Nanobody substitutions against a chagasin domain protein from Methanomicrobiales

The surface this nanobody covers is a stretch of beta strands with adjoining loops and a short helical turn, where aromatic side chains lie among acidic and other polar ones. It belongs to a proteinase inhibitor I42 chagasin domain-containing protein from Methanomicrobiales, and the sequence shown may be just one domain of that protein.

Target: MCLLGAGCTSQPTEEGTPTATPTPAETATPAPAAEYVFNETNNNETVTLPAGSEITISLDENPTTGYEWNVTSSAGLEYVNDTYIAPETGLVGAGGVHVWEYTAAEKGAGEFSAIYKRSWEETTGNETTFSMTFTIE

Starting nanobody (VHH): QVQLQESGGGLVQAGGSLRLSCAVSGIDFSNSALYWYRQAPGKQRELVAIIYKTGITLYADSAKGRFTISRDNTKNTVYLQMDNLKPEDTAVYYCNAKYRGRHYWGQGTQVTVSS

This is the structural model for those sequences.
Amino acid sequence: MCLLGAGCTSQPTEEGTPTATPTPAETATPAPAAEYVFNETNNNETVTLPAGSEITISLDENPTTGYEWNVTSSAGLEYVNDTYIAPETGLVGAGGVHVWEYTAAEKGAGEFSAIYKRSWEETTGNETTFSMTFTIE
Amino acid sequence: QVQLQESGGGLVQAGGSLRLSCAVSGIDFSNSALYWYRQAPGKQRELVAIIYKTGITLYADSAKGRFTISRDNTKNTVYLQMDNLKPEDTAVYYCNAKYRGRHYWGQGTQVTVSS
């Protein structure tokens, strides 16, 4: 079994190469809409997903410091909701998680971009950022 | 257009109380997070309190135990009850709403605490 770190493509399933189920030609509809969940590990990623899919983005945030994620783009995405989830541990100074929800309603390009900063301070170029792009099919 | 209008500031003796109000229009108030910030002369702006749409509250250490944030969704108004005020609480207090990832600011109201 290949257990090497990055680049290891070990297949956990015994069916790593199923005989192709014939896909009806181009008439096959895309997979049904699904729920996609992302976090900091998906920073700078481009993801392809079907129109109608739900997108959830969860990012660590500690607003007691005055720092919050400031969304700079959500182009191509339909806003559903956002909320802050406080830390469960009760640790003073521990951050919670900010969760955004979108729908990838229309085919095309989508983008979510945010800057972690105090919203009253000017952007310096040294801020922590998060960005994802979406190819919506 | 989004408007946030603070009121209730003024001059108060140390140990006294004030209640700040902020009327919000032009956004979906019940689905917004509401904030109070403050900025003393020559100081950086700092968080005082947050109330989320779920009713969860957060307080800065300087405010805990003395200040209470609350909201009234029927009046689209957020409040800051400030008790046992100290001269160190002298600042311009700003209301802020965050809706769909964007912050909206009020113009601020002055609070001055004299000894």

Nothing here is measured: the structures are computed, and each gain or loss in binding is a prediction based on the modelled interface. Numbering runs sequentially along each chain and follows no antibody scheme. Each variant is made from, and compared with, the baseline, meaning the best design so far.

1. Y52G gives a large predicted loss. In the starting design, Tyr52 of the binder's CDR2 rests against target Tyr84. Glycine removes that side chain and makes the backbone more flexible, and the variant cannot be placed on the target with confidence. The missing ring contact is a likely cause, though a looser loop could contribute.

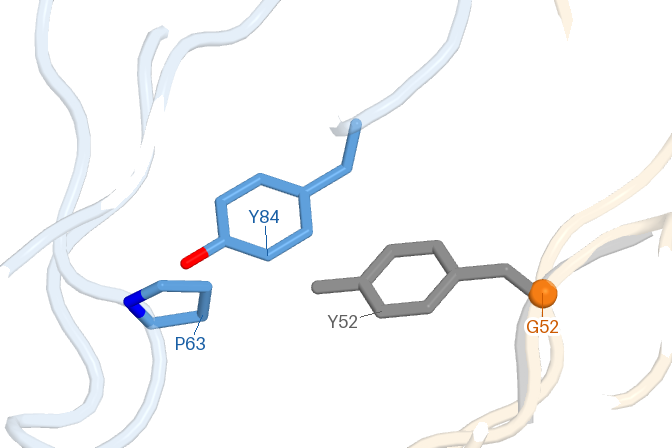
Y52G near target Pro63 and Tyr84, with the variant laid onto the earlier design's pose, the old side chain in gray, the new residue in orange and target residues in blue. Each close-up shows one of several predicted models, with close polar atoms joined by dashes; a bond that most other predictions lack is treated as absent in the text.

2. K53R leaves predicted binding about the same. Binder Lys53, in CDR2, hydrogen bonds to target Asn81 and to the backbone of Asp82. Arginine keeps the backbone bond but only leans against Asn81, while binder Tyr99 picks up a contact with target Tyr79. Either long, basic side chain appears to serve here, and the baseline keeps lysine.

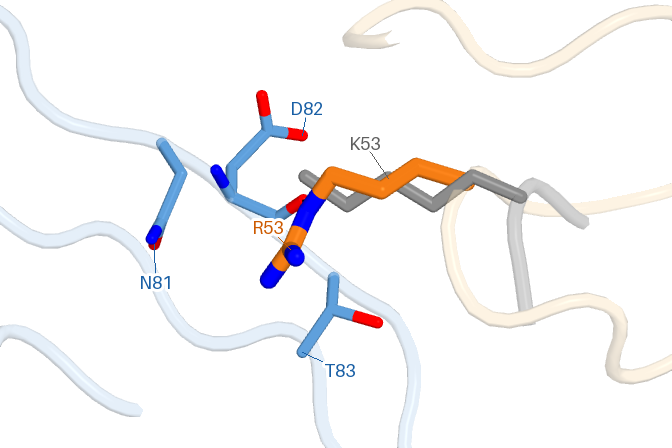
K53R beside target Asn81, Asp82 and Thr83.

3. Y35W with Y52R produces a large predicted loss. Binder Tyr35, in CDR1, lies against target Glu68 and hydrogen bonds to it. Tryptophan is bulkier and lacks the hydroxyl, while arginine replaces the ring facing target Tyr84 with a flexible, charged chain. No reliable pose emerges, and either substitution could be responsible.

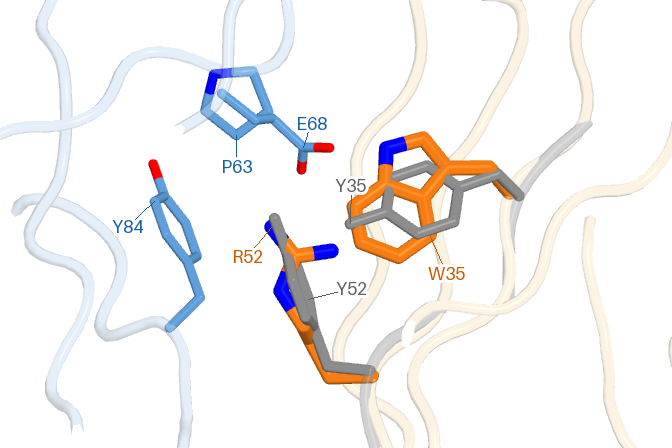
Y35W and Y52R, laid onto the earlier design's pose, with target Pro63, Glu68 and Tyr84.

4. Combining Y52D and R100Y also brings a large predicted loss. Binder Arg100, in CDR3, lies against target Tyr79, a partner that a tyrosine could in principle suit. Aspartate, meanwhile, is a short, charged substitute for the ring that meets target Tyr84. The modelled placement is too uncertain to show what either new residue does.

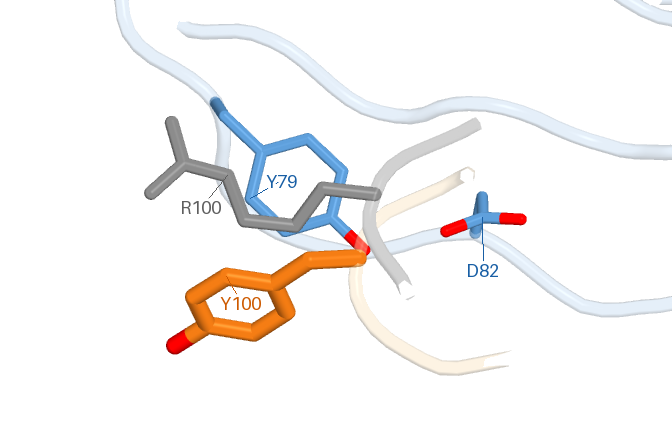
R100Y near target Tyr79 and Asp82.

5. With L58W, the predicted loss is large. Leu58 in the binder's CDR2 shares target Tyr84 with Tyr52. Tryptophan is also hydrophobic, but much larger and more rigid, and the complex is no longer modelled with confidence. The space beside Tyr84 may be too tight for it.

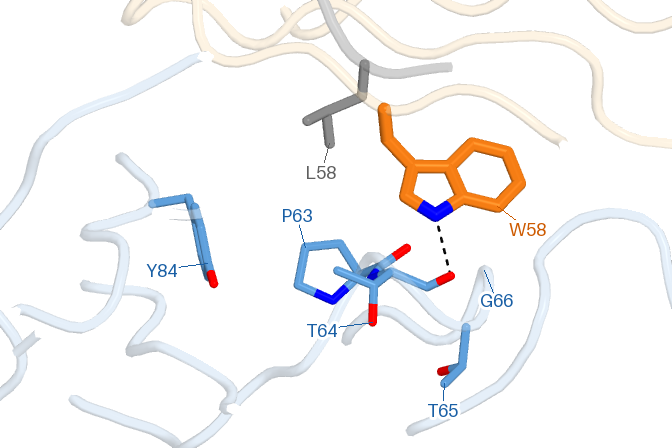
L58W among target Pro63, Thr64, Thr65, Gly66 and Tyr84.

6. Y52D alone causes a large predicted loss. The contact with target Tyr84 gives way to an unresolved binding arrangement, plausibly because a small carboxylate covers little of an aromatic ring and is costly to shield from water. This substitution is enough to account for variant 4, leaving the effect of R100Y unknown.

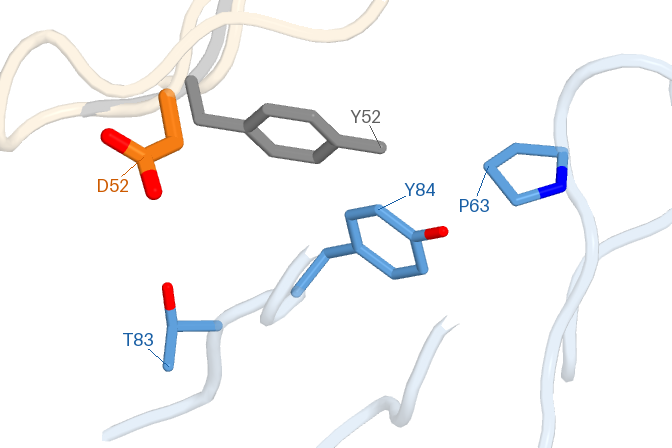
Y52D near target Pro63, Thr83 and Tyr84.

7. K98R makes no real difference to predicted binding. Binder Lys98, in CDR3, forms a salt bridge with target Glu61 and a hydrogen bond to the backbone of Trp69. Arginine keeps both, adds a salt bridge to Glu68 and a hydrogen bond to target His98, and presses against those two residues. The extra contacts bring no evident benefit, so lysine stays.

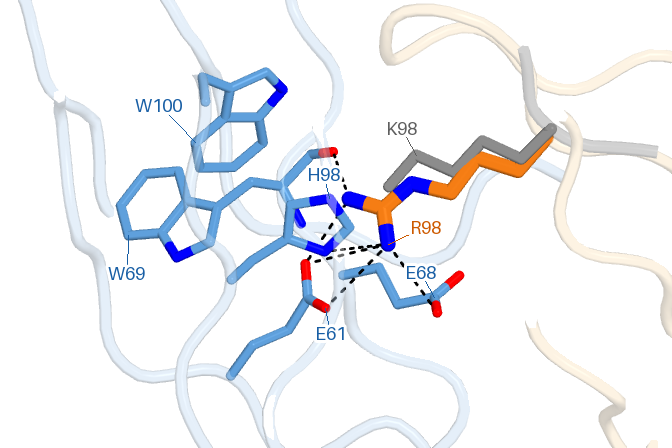
K98R with target Glu61, Glu68, Trp69, His98 and Trp100.

8. Y52L together with R100L results in a large predicted loss. The binder residues that meet target Tyr84 and Tyr79 both become leucine, which is hydrophobic but shorter than either original and not flat. There is no dependable pose, and this pair alone cannot tell us which substitution matters.

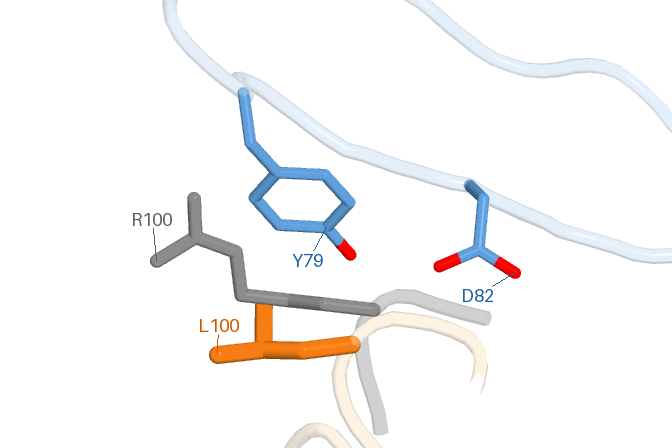
R100L near target Tyr79 and Asp82.

9. For Y52L with T54R, the outcome is a large predicted loss. Binder Thr54, in CDR2, only grazes target Thr83, and arginine puts a long, charged chain at that edge of the interface. With the ring facing target Tyr84 removed as well, the binder finds no convincing position.

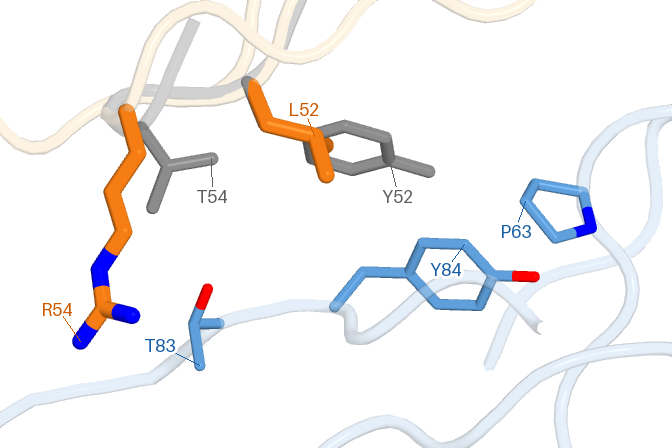
Y52L and T54R near target Pro63, Thr83 and Tyr84.

10. Y52M comes out as a predicted loss, though a milder one than the earlier replacements at this position. Methionine still lies against target Tyr84. Its long, flexible, nonpolar chain can probably fill part of the space that tyrosine occupies, without matching the broad face of a ring.

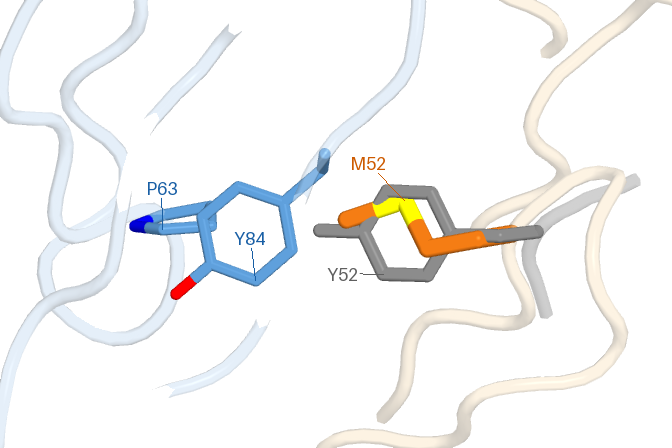
Y52M beside target Pro63 and Tyr84.

11. On its own, Y52L gives a large predicted loss. Unlike methionine, leucine yields no trustworthy pose against target Tyr84, which suggests that reach and shape matter as well as hydrophobicity. Since leucine alone does this much damage, variants 8 and 9 say little about R100L or T54R.

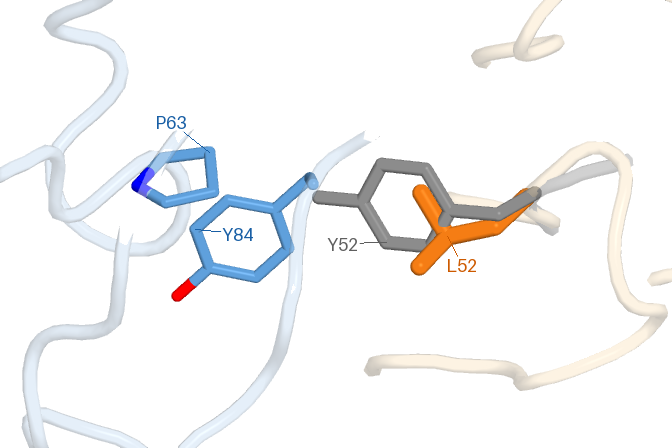
Y52L beside target Pro63 and Tyr84.

12. Y52A leads to a large predicted loss. A methyl group replaces the ring that meets target Tyr84, and the binder's placement becomes uncertain. Alanine does not loosen the backbone as glycine does, so the missing side chain looks like a sufficient explanation for both results.

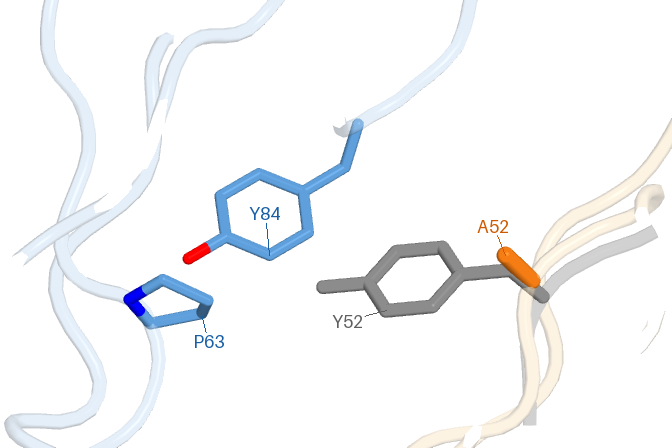
Y52A beside target Pro63 and Tyr84.

13. Pairing Y52L with T54Y yields a large predicted loss. The binder loses its ring at target Tyr84 and acquires one two positions along, where threonine had brushed target Thr83. As with Y52L alone, no credible pose results, so the new tyrosine does not make up for the old one.

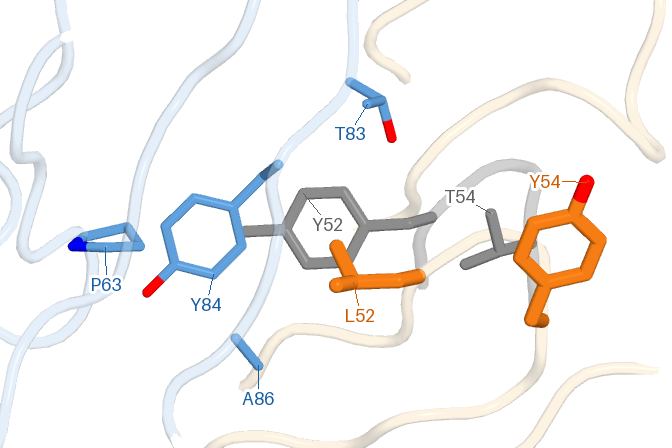
Y52L and T54Y with target Pro63, Thr83, Tyr84 and Ala86.

14. K98D delivers a predicted gain. The binder gives up the salt bridge to target Glu61 and the hydrogen bond to the Trp69 backbone, and the new aspartate sits close to the like charges of target Glu68 and Asp82. Elsewhere, binder Trp105 gains a hydrogen bond to target Ser119. The local contacts look less favorable and do not explain the result, but they suggest that the original lysine interactions are dispensable. This variant becomes the baseline.

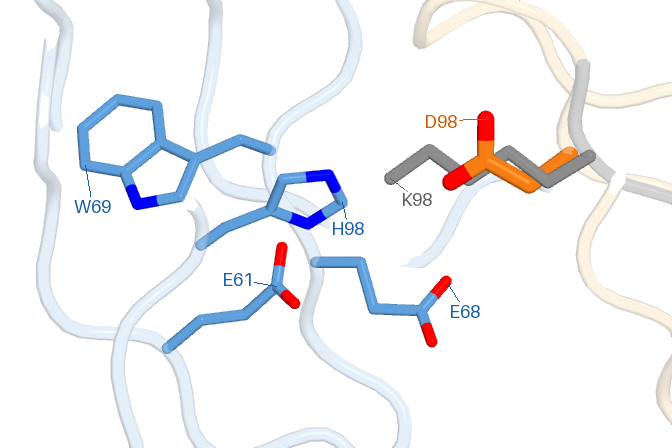
K98D with target Glu61, Glu68, Trp69 and His98.

15. G101L earns a predicted gain. Gly101, in the binder's CDR3, makes a backbone-to-backbone hydrogen bond with target Val71. Leucine trades that bond for side-chain contact with Val71 and Tyr79, probably covering a nonpolar patch that glycine leaves open. Binder Leu58 also settles against target Pro63 and Tyr84, binder Asp98 is no longer close to target Asp82, and the Trp105 hydrogen bond to target Ser119 disappears. G101L joins K98D in the baseline.

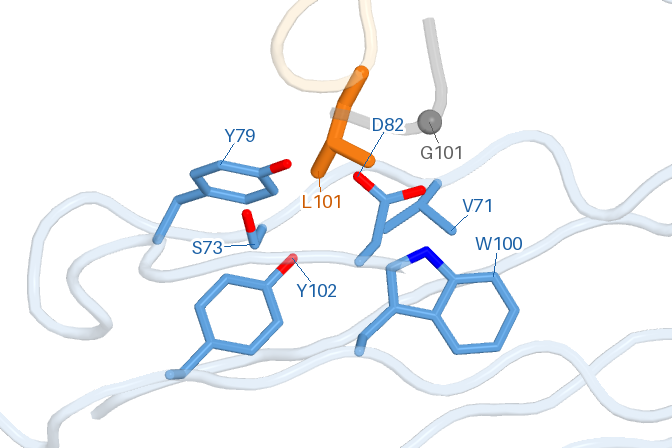
G101L among target Val71, Ser73, Tyr79, Asp82, Trp100 and Tyr102.

16. Y52L plus K53R shows a large predicted loss. The binder adopts a different pose, in which Leu52 has left target Tyr84 for Pro63, Gly66 and Glu68. Arg53 forms a salt bridge with Glu68 in place of lysine's hydrogen bonds to Asn81 and the Asp82 backbone. Leucine is the likelier cause, since K53R alone was neutral on the earlier baseline and Y52L alone was very damaging.

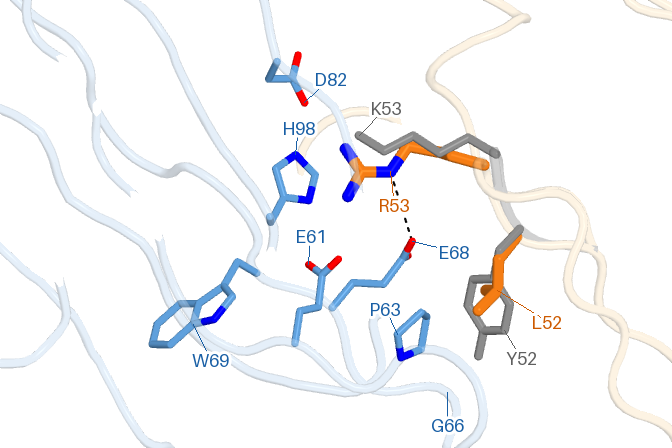
Y52L and K53R, with the old binder laid onto the new pose, near target Glu61, Pro63, Gly66, Glu68, Trp69, Asp82 and His98.

17. I56T with D98K gives a predicted gain. Binder Ile56, in CDR2, skims target Tyr84 and Ala86, whereas the smaller, more polar threonine keeps only a light touch on Ala86. The restored Lys98 turns a like-charge approach to target Glu68 into a salt bridge, with a different partner from the Glu61 it used at the start. That is chemically attractive, but neither substitution is tested alone on this baseline, and the opposite swap helped in variant 14, so the credit cannot be assigned. Both are carried forward.

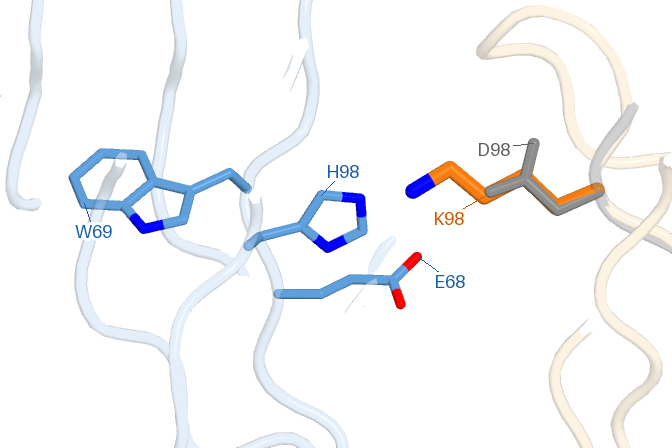
D98K with target Glu68, Trp69 and His98.

18. Y59F and R100E together leave predicted binding essentially unchanged. At binder position 59, in CDR2, phenylalanine makes the same glancing contact with target Thr64 as tyrosine. Glu100 lies against target Tyr79 as arginine did, which hints that this contact depends more on the side chain's carbon stem than on its charge. Neither substitution is kept.

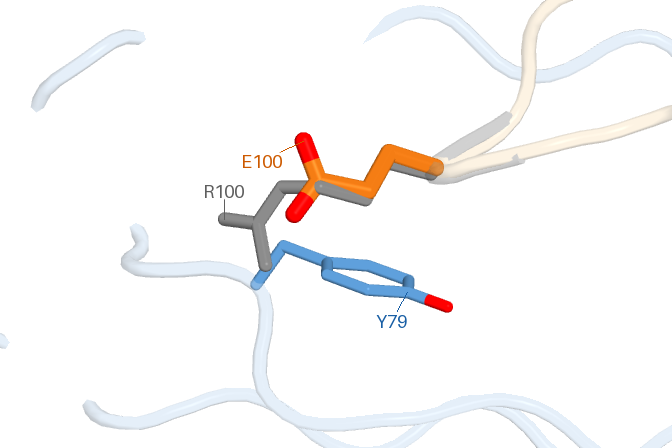
R100E beside target Tyr79.

The best design overall is variant 17, a large predicted gain over the start with a confidently modelled interface. Because position 98 has returned to lysine, it differs from the starting nanobody only by I56T and G101L.

Final nanobody: QVQLQESGGGLVQAGGSLRLSCAVSGIDFSNSALYWYRQAPGKQRELVAIIYKTGTTLYADSAKGRFTISRDNTKNTVYLQMDNLKPEDTAVYYCNAKYRLRHYWGQGTQVTVSS

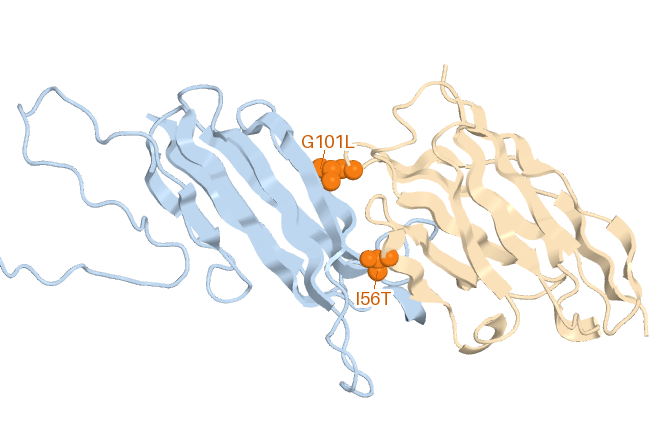
The final complex, with the target in pale blue, the binder in pale orange and the side chains that differ from the start as orange spheres.

The predictions favor a binder that covers target Tyr84 with a tyrosine at position 52 and a moderately sized leucine at 58, which also reaches Pro63 and Thr64. In CDR3, they favor a hydrophobic side chain at 101 over target Val71 and Tyr79. Position 53 accepts lysine or arginine for bonding to the Asp82 backbone, and threonine is adequate at the peripheral position 56. Charge preferences in CDR3 are less clear: Lys98 pairs with target Glu68 in the best design, but aspartate gave a predicted gain in another context, and position 100 appears to accept either charge.

The rest of the modelled interface persists from the start and is largely untested. Binder Tyr35 and His103 hydrogen bond to target Glu68, and His103 also touches Ser119. In the framework, Tyr37, Arg45 and Trp105 gather around target Trp120, while Leu47 meets Thr64.

The predictions argue against tryptophan at 58 and against small, charged or aliphatic replacements for Tyr52, where even methionine falls short and other aromatics remain untried. They also give no reason to add polar contacts for their own sake, as arginine at 98 makes more of them with no predicted gain.